Mutations in a minibinder against a DUF4890 protein

The target is a DUF4890 domain-containing protein from Flavihumibacter petaseus. The site is mostly helical, with many lysines and arginines set among hydrophobic side chains.

Target sequence: MLVLMNCLFAPSFLLAQDKQKATPEERAASLTDWMKSKLQLTAEQEPKVKEINLKYAQNNEALKTAPGSKREKMKTLKADEASRDSELKAILTPEQYKIYQDSKAELKQKIKEKRKG

Starting binder, a 67-residue design with three helices: EEEEEEEDEEELEREAQELFRIVEELAEEAEREGDEDLQFLLNMLRDYDNDDMTALYIRAVVYGGED

Predicted starting complex, target first:
């Protein structure tokens, strides 16, 4: 009955995102939740990680309407990613940071390998 | 030099659009396989309002940490 519709909405939230854009606040919250589960963030770490993720999600959102060439925007995105990693490194333990970096490296490798064919 | 700027911009766009299509393909594959972590990470790359910014972000993330 109506219960089945609720189950469909809950599991499909992440699966249906290819047509829907999240707000910076939603992106930061989702990323922080993923990191909390993946890295086992402590109660002290979680709000610090969320603040960092929100800052960079807001920066990325502002870039959508900023003036500048695509090359300039891409350089800013690269610099922001490096800065976010550096700030996270100060909050995370070395073990947590390694897991975080390994997850990103795996993602990048999958994309690069698919590109090559 | 004029050739440098124009060539860089065209190559940037071409590479970024290629990566965008690859991310879309991988996201569909991850969905079919039920790989929740990969689905999440790929969907985070696709969170922009237009495809050009999405493509630029994907390129920045894929190559931004290697320098």
């Amino acid at each position: 009955m109506l219960v089945l519709m609720n189950c469909l909405f809950a599991p499909s939230f992440l699966l249906a995102q290819d047509k829907q854009k999240a707000t910076p606040e939603e992106r930061a919250a989702s990323l922080t939740d993923w990191m909390k589960s993946k890295l086992q963030l402590t109660a002290e770490q979680e709000p610090k990680v969320k603040e960092i993720n929100l800052k960079y999600a807001q920066n990325n959102e502002a870039l959508k309407t900023a003036p500048g060439s695509k090359r300039e925007k891409m350089k800013t995105l690269k610099a922001d990613e490096a800065s976010r990693d550096s700030e996270l490194k100060a909050i995370l333990t070395p073990e947590q940071y390694k897991i975080y970096q390994d997850s990103k490296a795996e993602l990048k490798q999958k994309i690069k390998e698919k590109r090559k064919g | 030099e004029e050739e440098e700027e124009e060539e860089d911009e065209e190559e940037l766009e071409r590479e970024a659009q290629e990566l965008f299509r690859i991310v879309e393909e991988l996201a569909e594959e991850a969905e079919r396989e039920g790989d929740e972590d990969l689905q999440f990470l790929l969907n985070m790359l696709r969170d922009y309002d237009n495809d050009d910014m999405t493509a630029l972000y994907i390129r920045a993330v894929v190559y931004g940490g290697e320098d």

All structures and binding changes here are computed, with none measured in the lab. Mutations are always in the binder, and each mutant is compared with the parent sequence, the best design so far.

Asp37Ser/Tyr48Phe/Arg59Ile alters an aspartate bonded to target Trp34 and Lys38, a tyrosine grazing target Lys21, and an arginine near target Lys78. The predicted binding outcome is a loss. Ser37 hydrogen-bonds to target Glu106, while Phe48 and Ile59 meet target Asn60 and Met74. These contacts may not repay the lost Lys38 salt bridge.

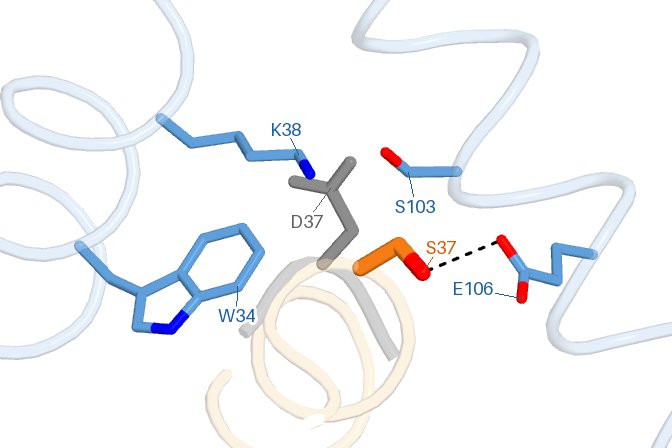
Asp37Ser near target Trp34, Lys38 and Glu106, with the old binder overlaid on the new pose (old side chain gray, new orange, target residues blue). The close-ups each come from a single predicted structure, whose polar contacts are dashed; the text counts only contacts that most of the models share.

In Glu18Ala/Ile22Tyr/Leu41Met, the original residues touch the target at Arg115, at Ile111, Lys114 and Arg115, and at Trp34 and Leu107, respectively. It would seem that the mutations leave predicted affinity lower. Met41 adds target Ser103, but Ala18 gives up a salt bridge and Tyr22 misses Ile111, either of which could be costly.

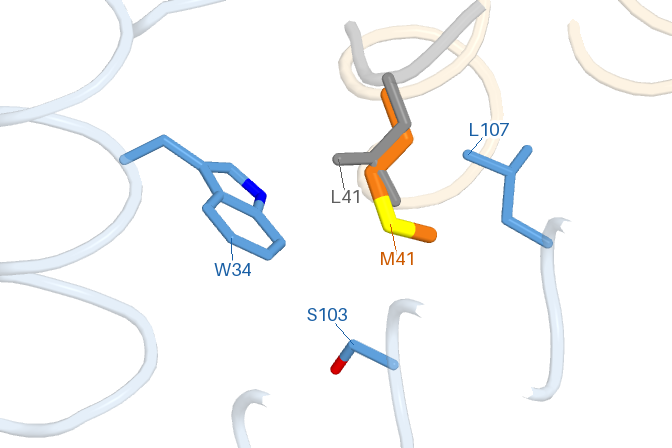
Leu41Met with target Trp34, Ser103 and Leu107.

Met44Phe replaces a helix 2 methionine resting against target Arg27. This pushes modelled binding upward, and the mutant becomes the parent sequence. Phe44 contacts both Arg27 and target Leu31, and the binder backbone at positions 44 and 47 hydrogen-bonds to Arg27. The rigid ring probably fills this partly hydrophobic surface better than flexible methionine.

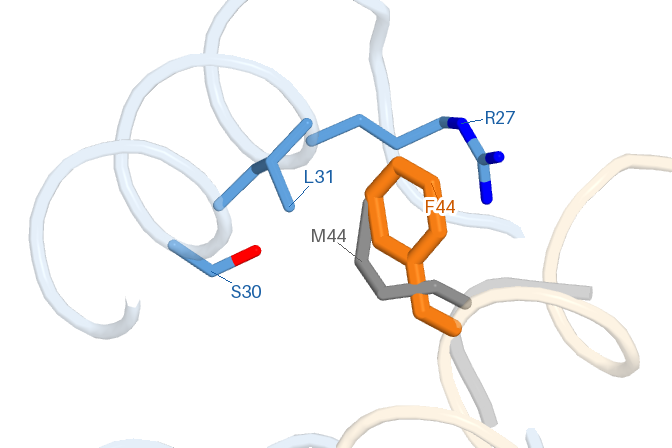
Met44Phe with target Arg27, Ser30 and Leu31.

Asp8Glu/Val23Ala/Asp49Tyr changes two aspartates paired with target Arg71 and Lys64, and a valine against target Ile111. The predicted binding call is a large loss. Glu8 keeps its salt bridge, but Ala23 loses contact and Tyr49 moves to target Asn60 and Leu77. Removing the acid beside Lys64 is one plausible cause.

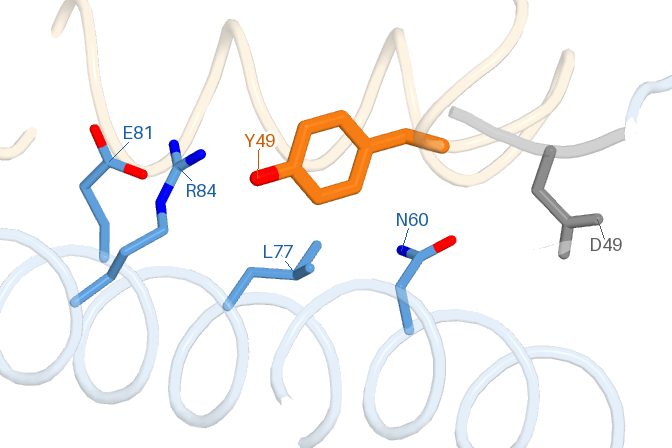
Asp49Tyr near target Asn60, Leu77, Glu81 and Arg84, with the old binder overlaid.

Ile22Pro changes a helix 1 residue lying against target Ile111, Lys114 and Arg115. Under this mutation, expected affinity goes down sharply. Pro22 touches the same residues, but the pose shifts and binder Glu15 loses its salt bridge to Arg115. Proline lacks the amide hydrogen needed within a helix and probably distorts this one.

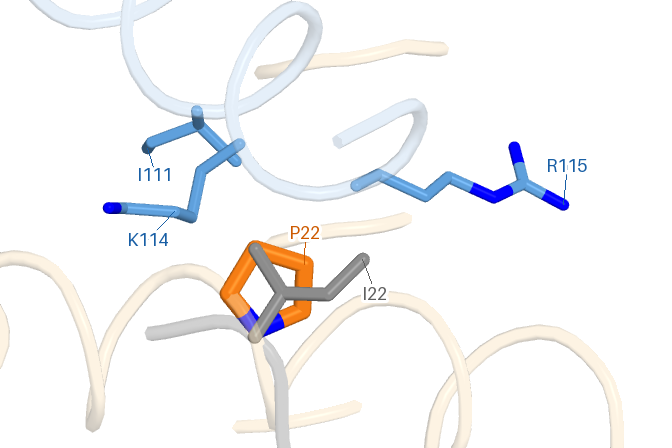
Ile22Pro with target Ile111, Lys114 and Arg115.

Glu36Arg/Asn43Phe/Arg46Met involves three helix 2 residues without lasting target contacts. Relative to the parent sequence, the computed outcome is a loss. Phe43 reaches target Lys19 and Arg36 brushes target Phe9, while binder Phe44 leaves target Arg27. The substitutions may disturb the neighboring interface indirectly.

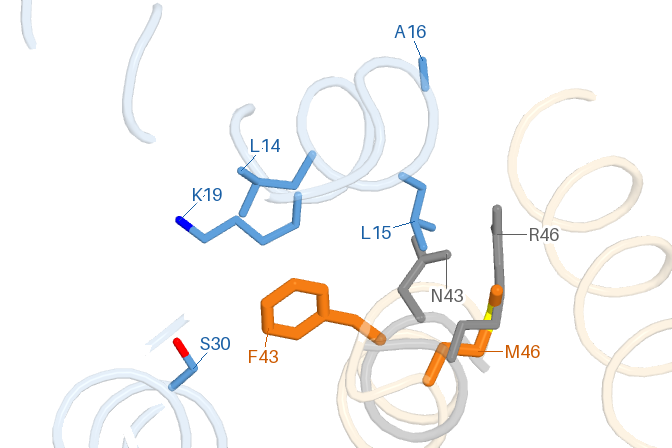
Asn43Phe/Arg46Met near target Leu14, Leu15, Ala16, Lys19 and Ser30.

Leu42Ile exchanges a leucine spanning target Leu107 and Ile111 for its isomer. It would seem to leave modelled affinity lower. Ile42 retains only Leu107, suggesting that branching nearer the backbone costs the reach needed to cover both.

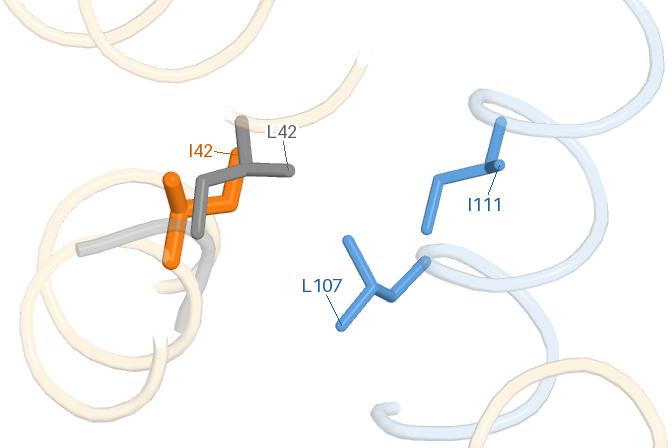
Leu42Ile with target Leu107 and Ile111.

Glu9Asp/Phe44Leu/Val61Phe changes a glutamate hydrogen-bonded to target Ser69 and Arg71, the ring on target Arg27 and Leu31, and a valine against target Glu81. Together they push predicted binding downward. Phe61 finds target Lys104, Leu107 and Lys108, but Asp9 loses its hydrogen bonds and Leu44 keeps only Leu31. Both smaller side chains may fall short.

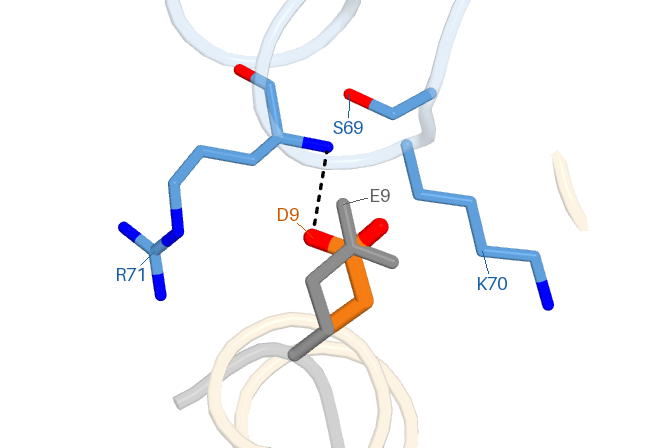
Glu9Asp with target Ser69, Lys70 and Arg71.

Phe44Pro alone replaces the ring contacting target Arg27 and Leu31. The computed call is a loss. Pro44 only skims those residues, and binder Phe40 also loses Leu31. Reduced bulk and helix strain probably both contribute.

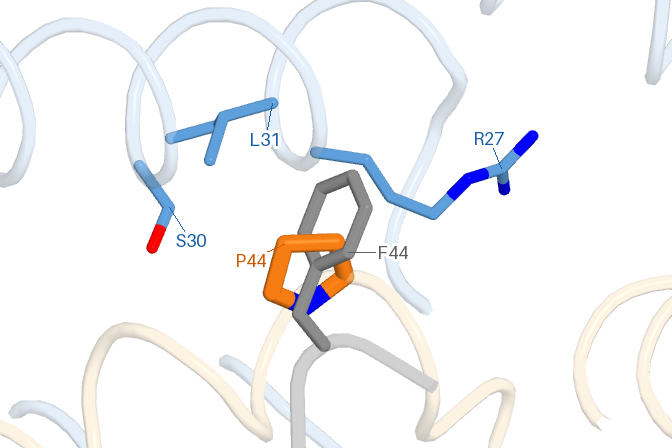
Phe44Pro with target Arg27, Ser30 and Leu31.

Leu26Tyr/Leu38Ala/Leu41Asn replaces three leucines that together cover target Trp34, Leu107, Lys110, Ile111 and Lys114. Predicted affinity goes down. The pose shifts, Tyr26 misses Ile111, Ala38 loses contact, and Asn41 trades Trp34 for contacts including a hydrogen bond to target Glu106. Thinner hydrophobic packing is the likely cost.

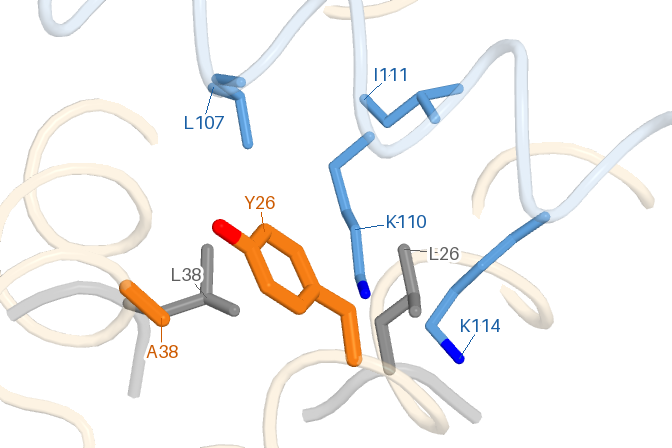
Leu26Tyr/Leu38Ala with target Leu107, Lys110, Ile111 and Lys114.

Tyr48Gln changes a loop residue that now lies against target Arg27, Asn60 and Lys64. The modelled outcome is a wash, and the parent sequence stays. Gln48 makes only marginal contact, and the binder's backbone bonds to Arg27 disappear. Neither the ring nor those bonds therefore appears essential.

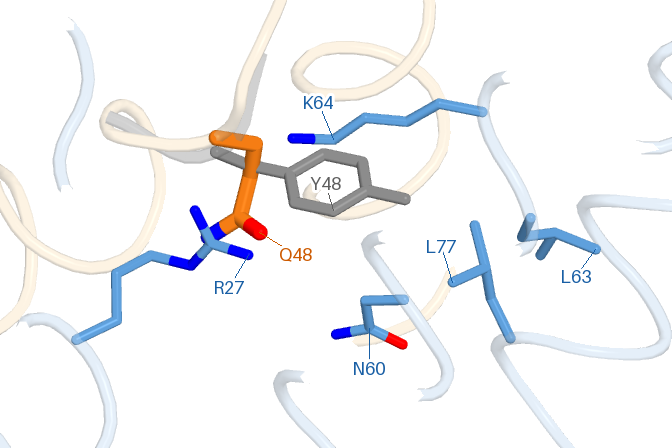
Tyr48Gln with target Arg27, Asn60 and Lys64.

Leu12Tyr/Leu38Lys/Asp47His alters leucines on target Arg71 and Met74 and on target Leu107 and Lys110, plus an aspartate bonded to target Ala22 and Arg27. These seem to leave expected affinity lower. Tyr12 keeps its partners and His47 bonds to the backbone of target Asp18. Lys38 in the binder swaps packing for a positive charge beside target Lys110, a possible source of repulsion.

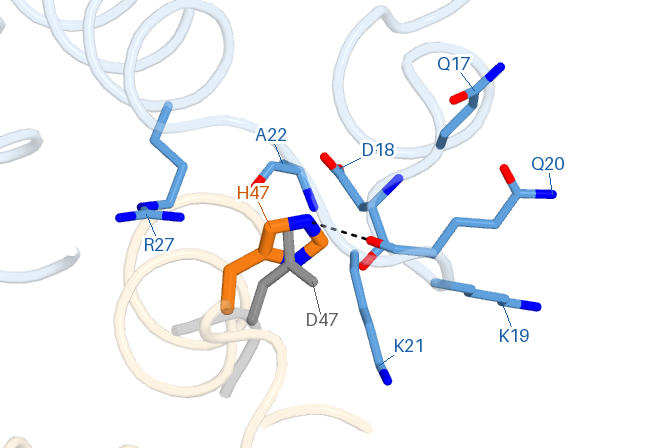
Asp47His near target Asp18, Ala22 and Arg27.

Glu5Gln/Leu42Gln/Asp47Thr changes a glutamate at the fringe of target Arg71, the leucine on target Leu107 and Ile111, and the aspartate at target Ala22 and Arg27. This pushes computed binding downward. Gln5 and Thr47 make little or no contact. Gln42 misses Ile111, as Ile42 does, again suggesting that leucine fits best among those tried.

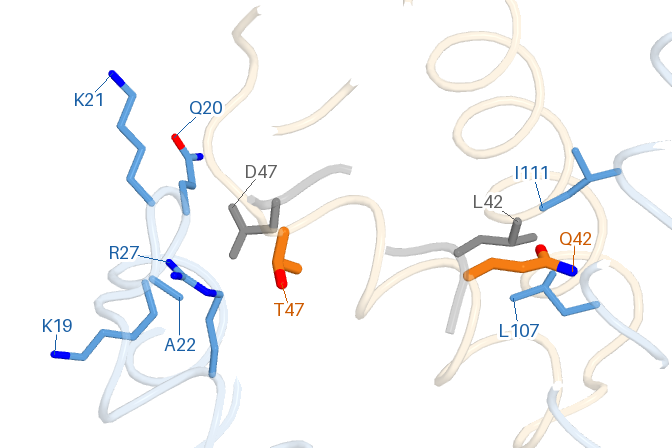
Asp47Thr/Leu42Gln with target Ala22, Arg27, Leu107 and Ile111.

In Asp37Ile/Val62Trp/Gly64Glu, the original residues bond to target Trp34 and Lys38, contact target Ile111 and Lys112, and graze target Lys78, respectively. The predicted call is no change, so none is kept. Ile37 touches target Ser37 and Lys38, Trp62 moves to target Lys104 and Leu107, and Glu64 finds no partner. New packing may offset the lost interactions.

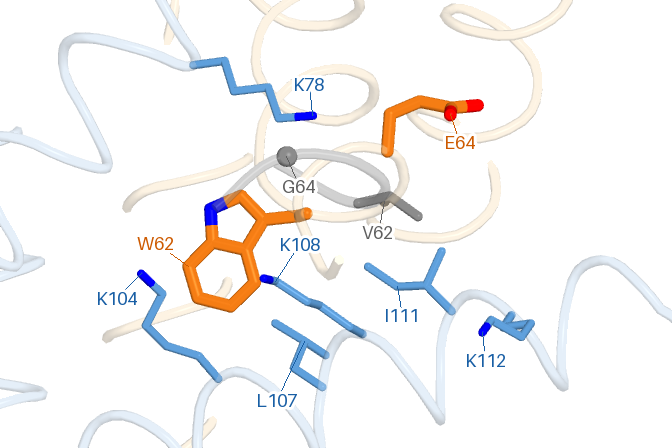
Val62Trp/Gly64Glu near target Lys78, Lys104, Leu107, Ile111 and Lys112.

Glu18Asp shortens an acid that lies along target Arg115 and pairs with its charge. Modelled affinity holds steady, and Glu18 is retained. Asp18 keeps the salt bridge without the packing, suggesting that charge matters more than length here.

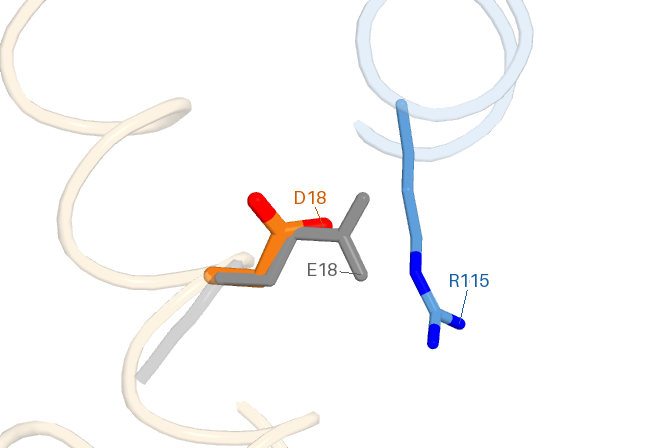
Glu18Asp with target Arg115.

Asn50Ser/Leu56Tyr/Gly64Ser changes a leucine against target Lys70 and two loop residues grazing target Lys21 and Lys78. The predicted outcome is a gain, making this mutant the parent sequence. Tyr56 covers Lys70 and target Met74, Ser64 touches target Glu81 and hydrogen-bonds to target Lys108, and Ser50 has no stable partner. The larger ring and new hydrogen bonds may both help, but their effects cannot be separated.

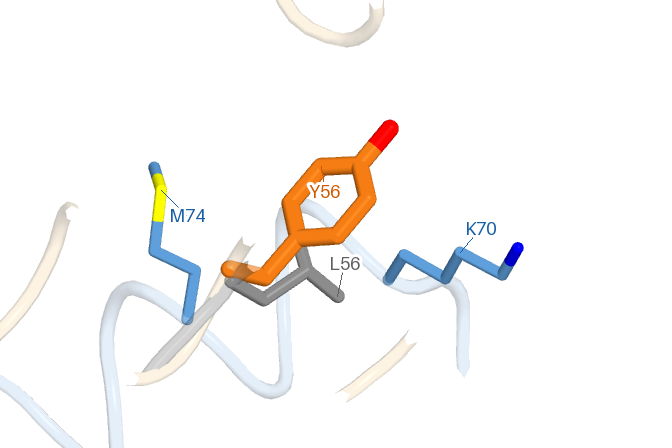
Leu56Tyr with target Lys70 and Met74.

Tyr48Asp/Gly65Arg/Glu66Asp alters the tyrosine on target Arg27, Asn60 and Lys64, a glycine without contacts, and a glutamate paired with target Lys112. It would seem that predicted affinity ends up lower. Asp48 leaves the tyrosine's site, Arg65 skims target Lys108, and Asp66 pairs with that lysine instead. Since glutamine is tolerated at position 48, ring loss alone is an unlikely explanation.

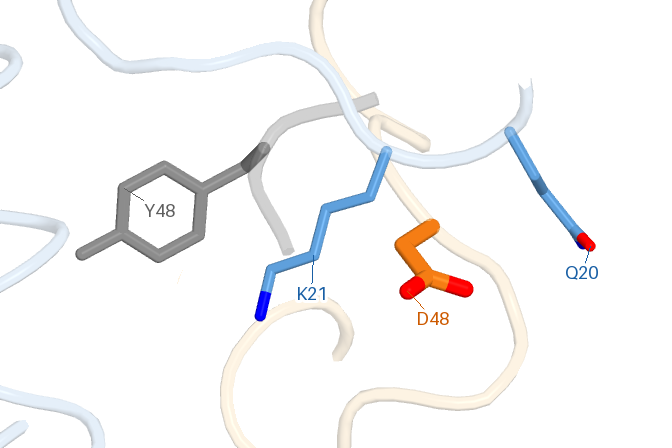
Tyr48Asp near target Gln20 and Lys21, with the old binder overlaid.

Asp49Leu replaces the loop aspartate against target Lys64. This pushes expected binding steeply downward. Leu49 has no lasting target contact, and distant interactions, including binder Val23 with target Ile111, disappear. As with Tyr49, a bulky uncharged residue may forfeit attraction to the lysine or reshape the loop.

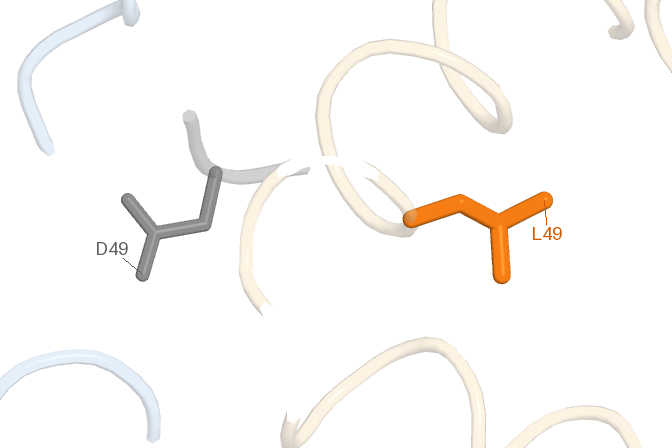
Asp49Leu, with the old binder overlaid and no target residue close enough to draw.

Glu18Arg/Tyr48Glu/Val61Phe changes the acid paired with target Arg115, the tyrosine on target Arg27, Asn60 and Lys64, and a valine brushing target Glu81 and Lys108. The computed call is a loss. Glu48 gains a salt bridge to Arg27 and Phe61 contacts target Lys104, Leu107 and Lys108. Arg18 bonds to the backbone of Arg115 but brings like charges together, which may outweigh those additions.

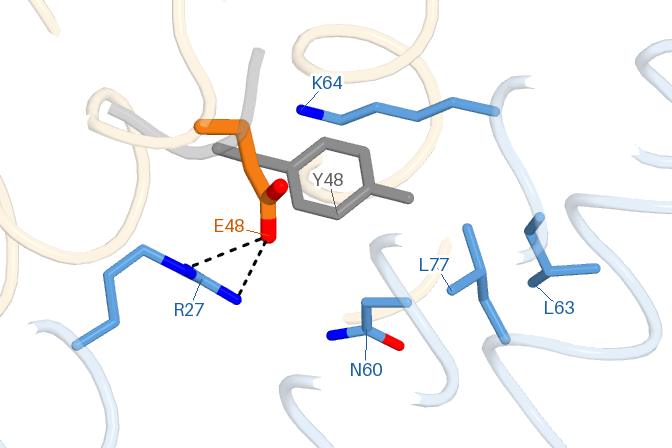
Tyr48Glu with target Arg27, Asn60 and Lys64.

The best design carries Met44Phe/Asn50Ser/Leu56Tyr/Gly64Ser. It is predicted to bind far better than the start, with a confidently modelled interface.

Final binder: EEEEEEEDEEELEREAQELFRIVEELAEEAEREGDEDLQFLLNFLRDYDSDDMTAYYIRAVVYSGED

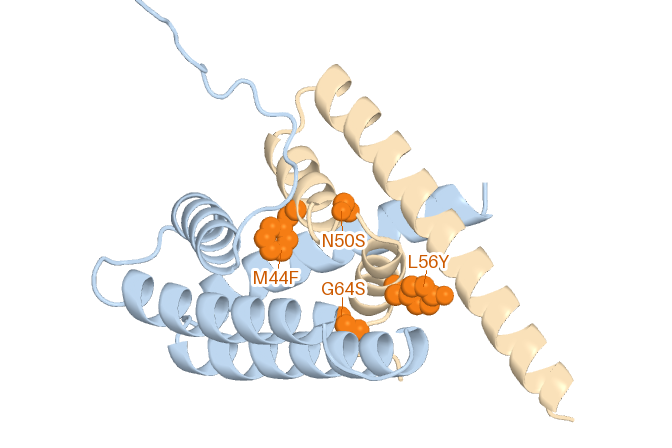
The final complex, with the target pale blue, the binder pale orange and the changed side chains as orange spheres.

The predictions favor hydrophobic packing bordered by acidic residues. Binder Phe44 suits target Arg27 and Leu31, beside Phe40 on target Trp34. Binder Leu42 spans target Leu107 and Ile111, a patch also covered by Ile22, Leu26, Leu38 and Leu41. Among the binder's polar residues, the models favor Asp49 beside target Lys64 and either acid at position 18 opposite target Arg115. Binder Tyr56 over target Met74 and Ser64 at target Lys108 are supported only jointly with Ser50, while position 48 tolerates glutamine.

The predictions argue most strongly against proline at binder position 22 and a bulky hydrophobic residue at 49. They also disfavor proline at 44 and isoleucine at 42. On the weaker evidence of combined mutations, they discourage shrinking the contact leucines, making them polar, or placing positive charges opposite target Lys110 and Arg115.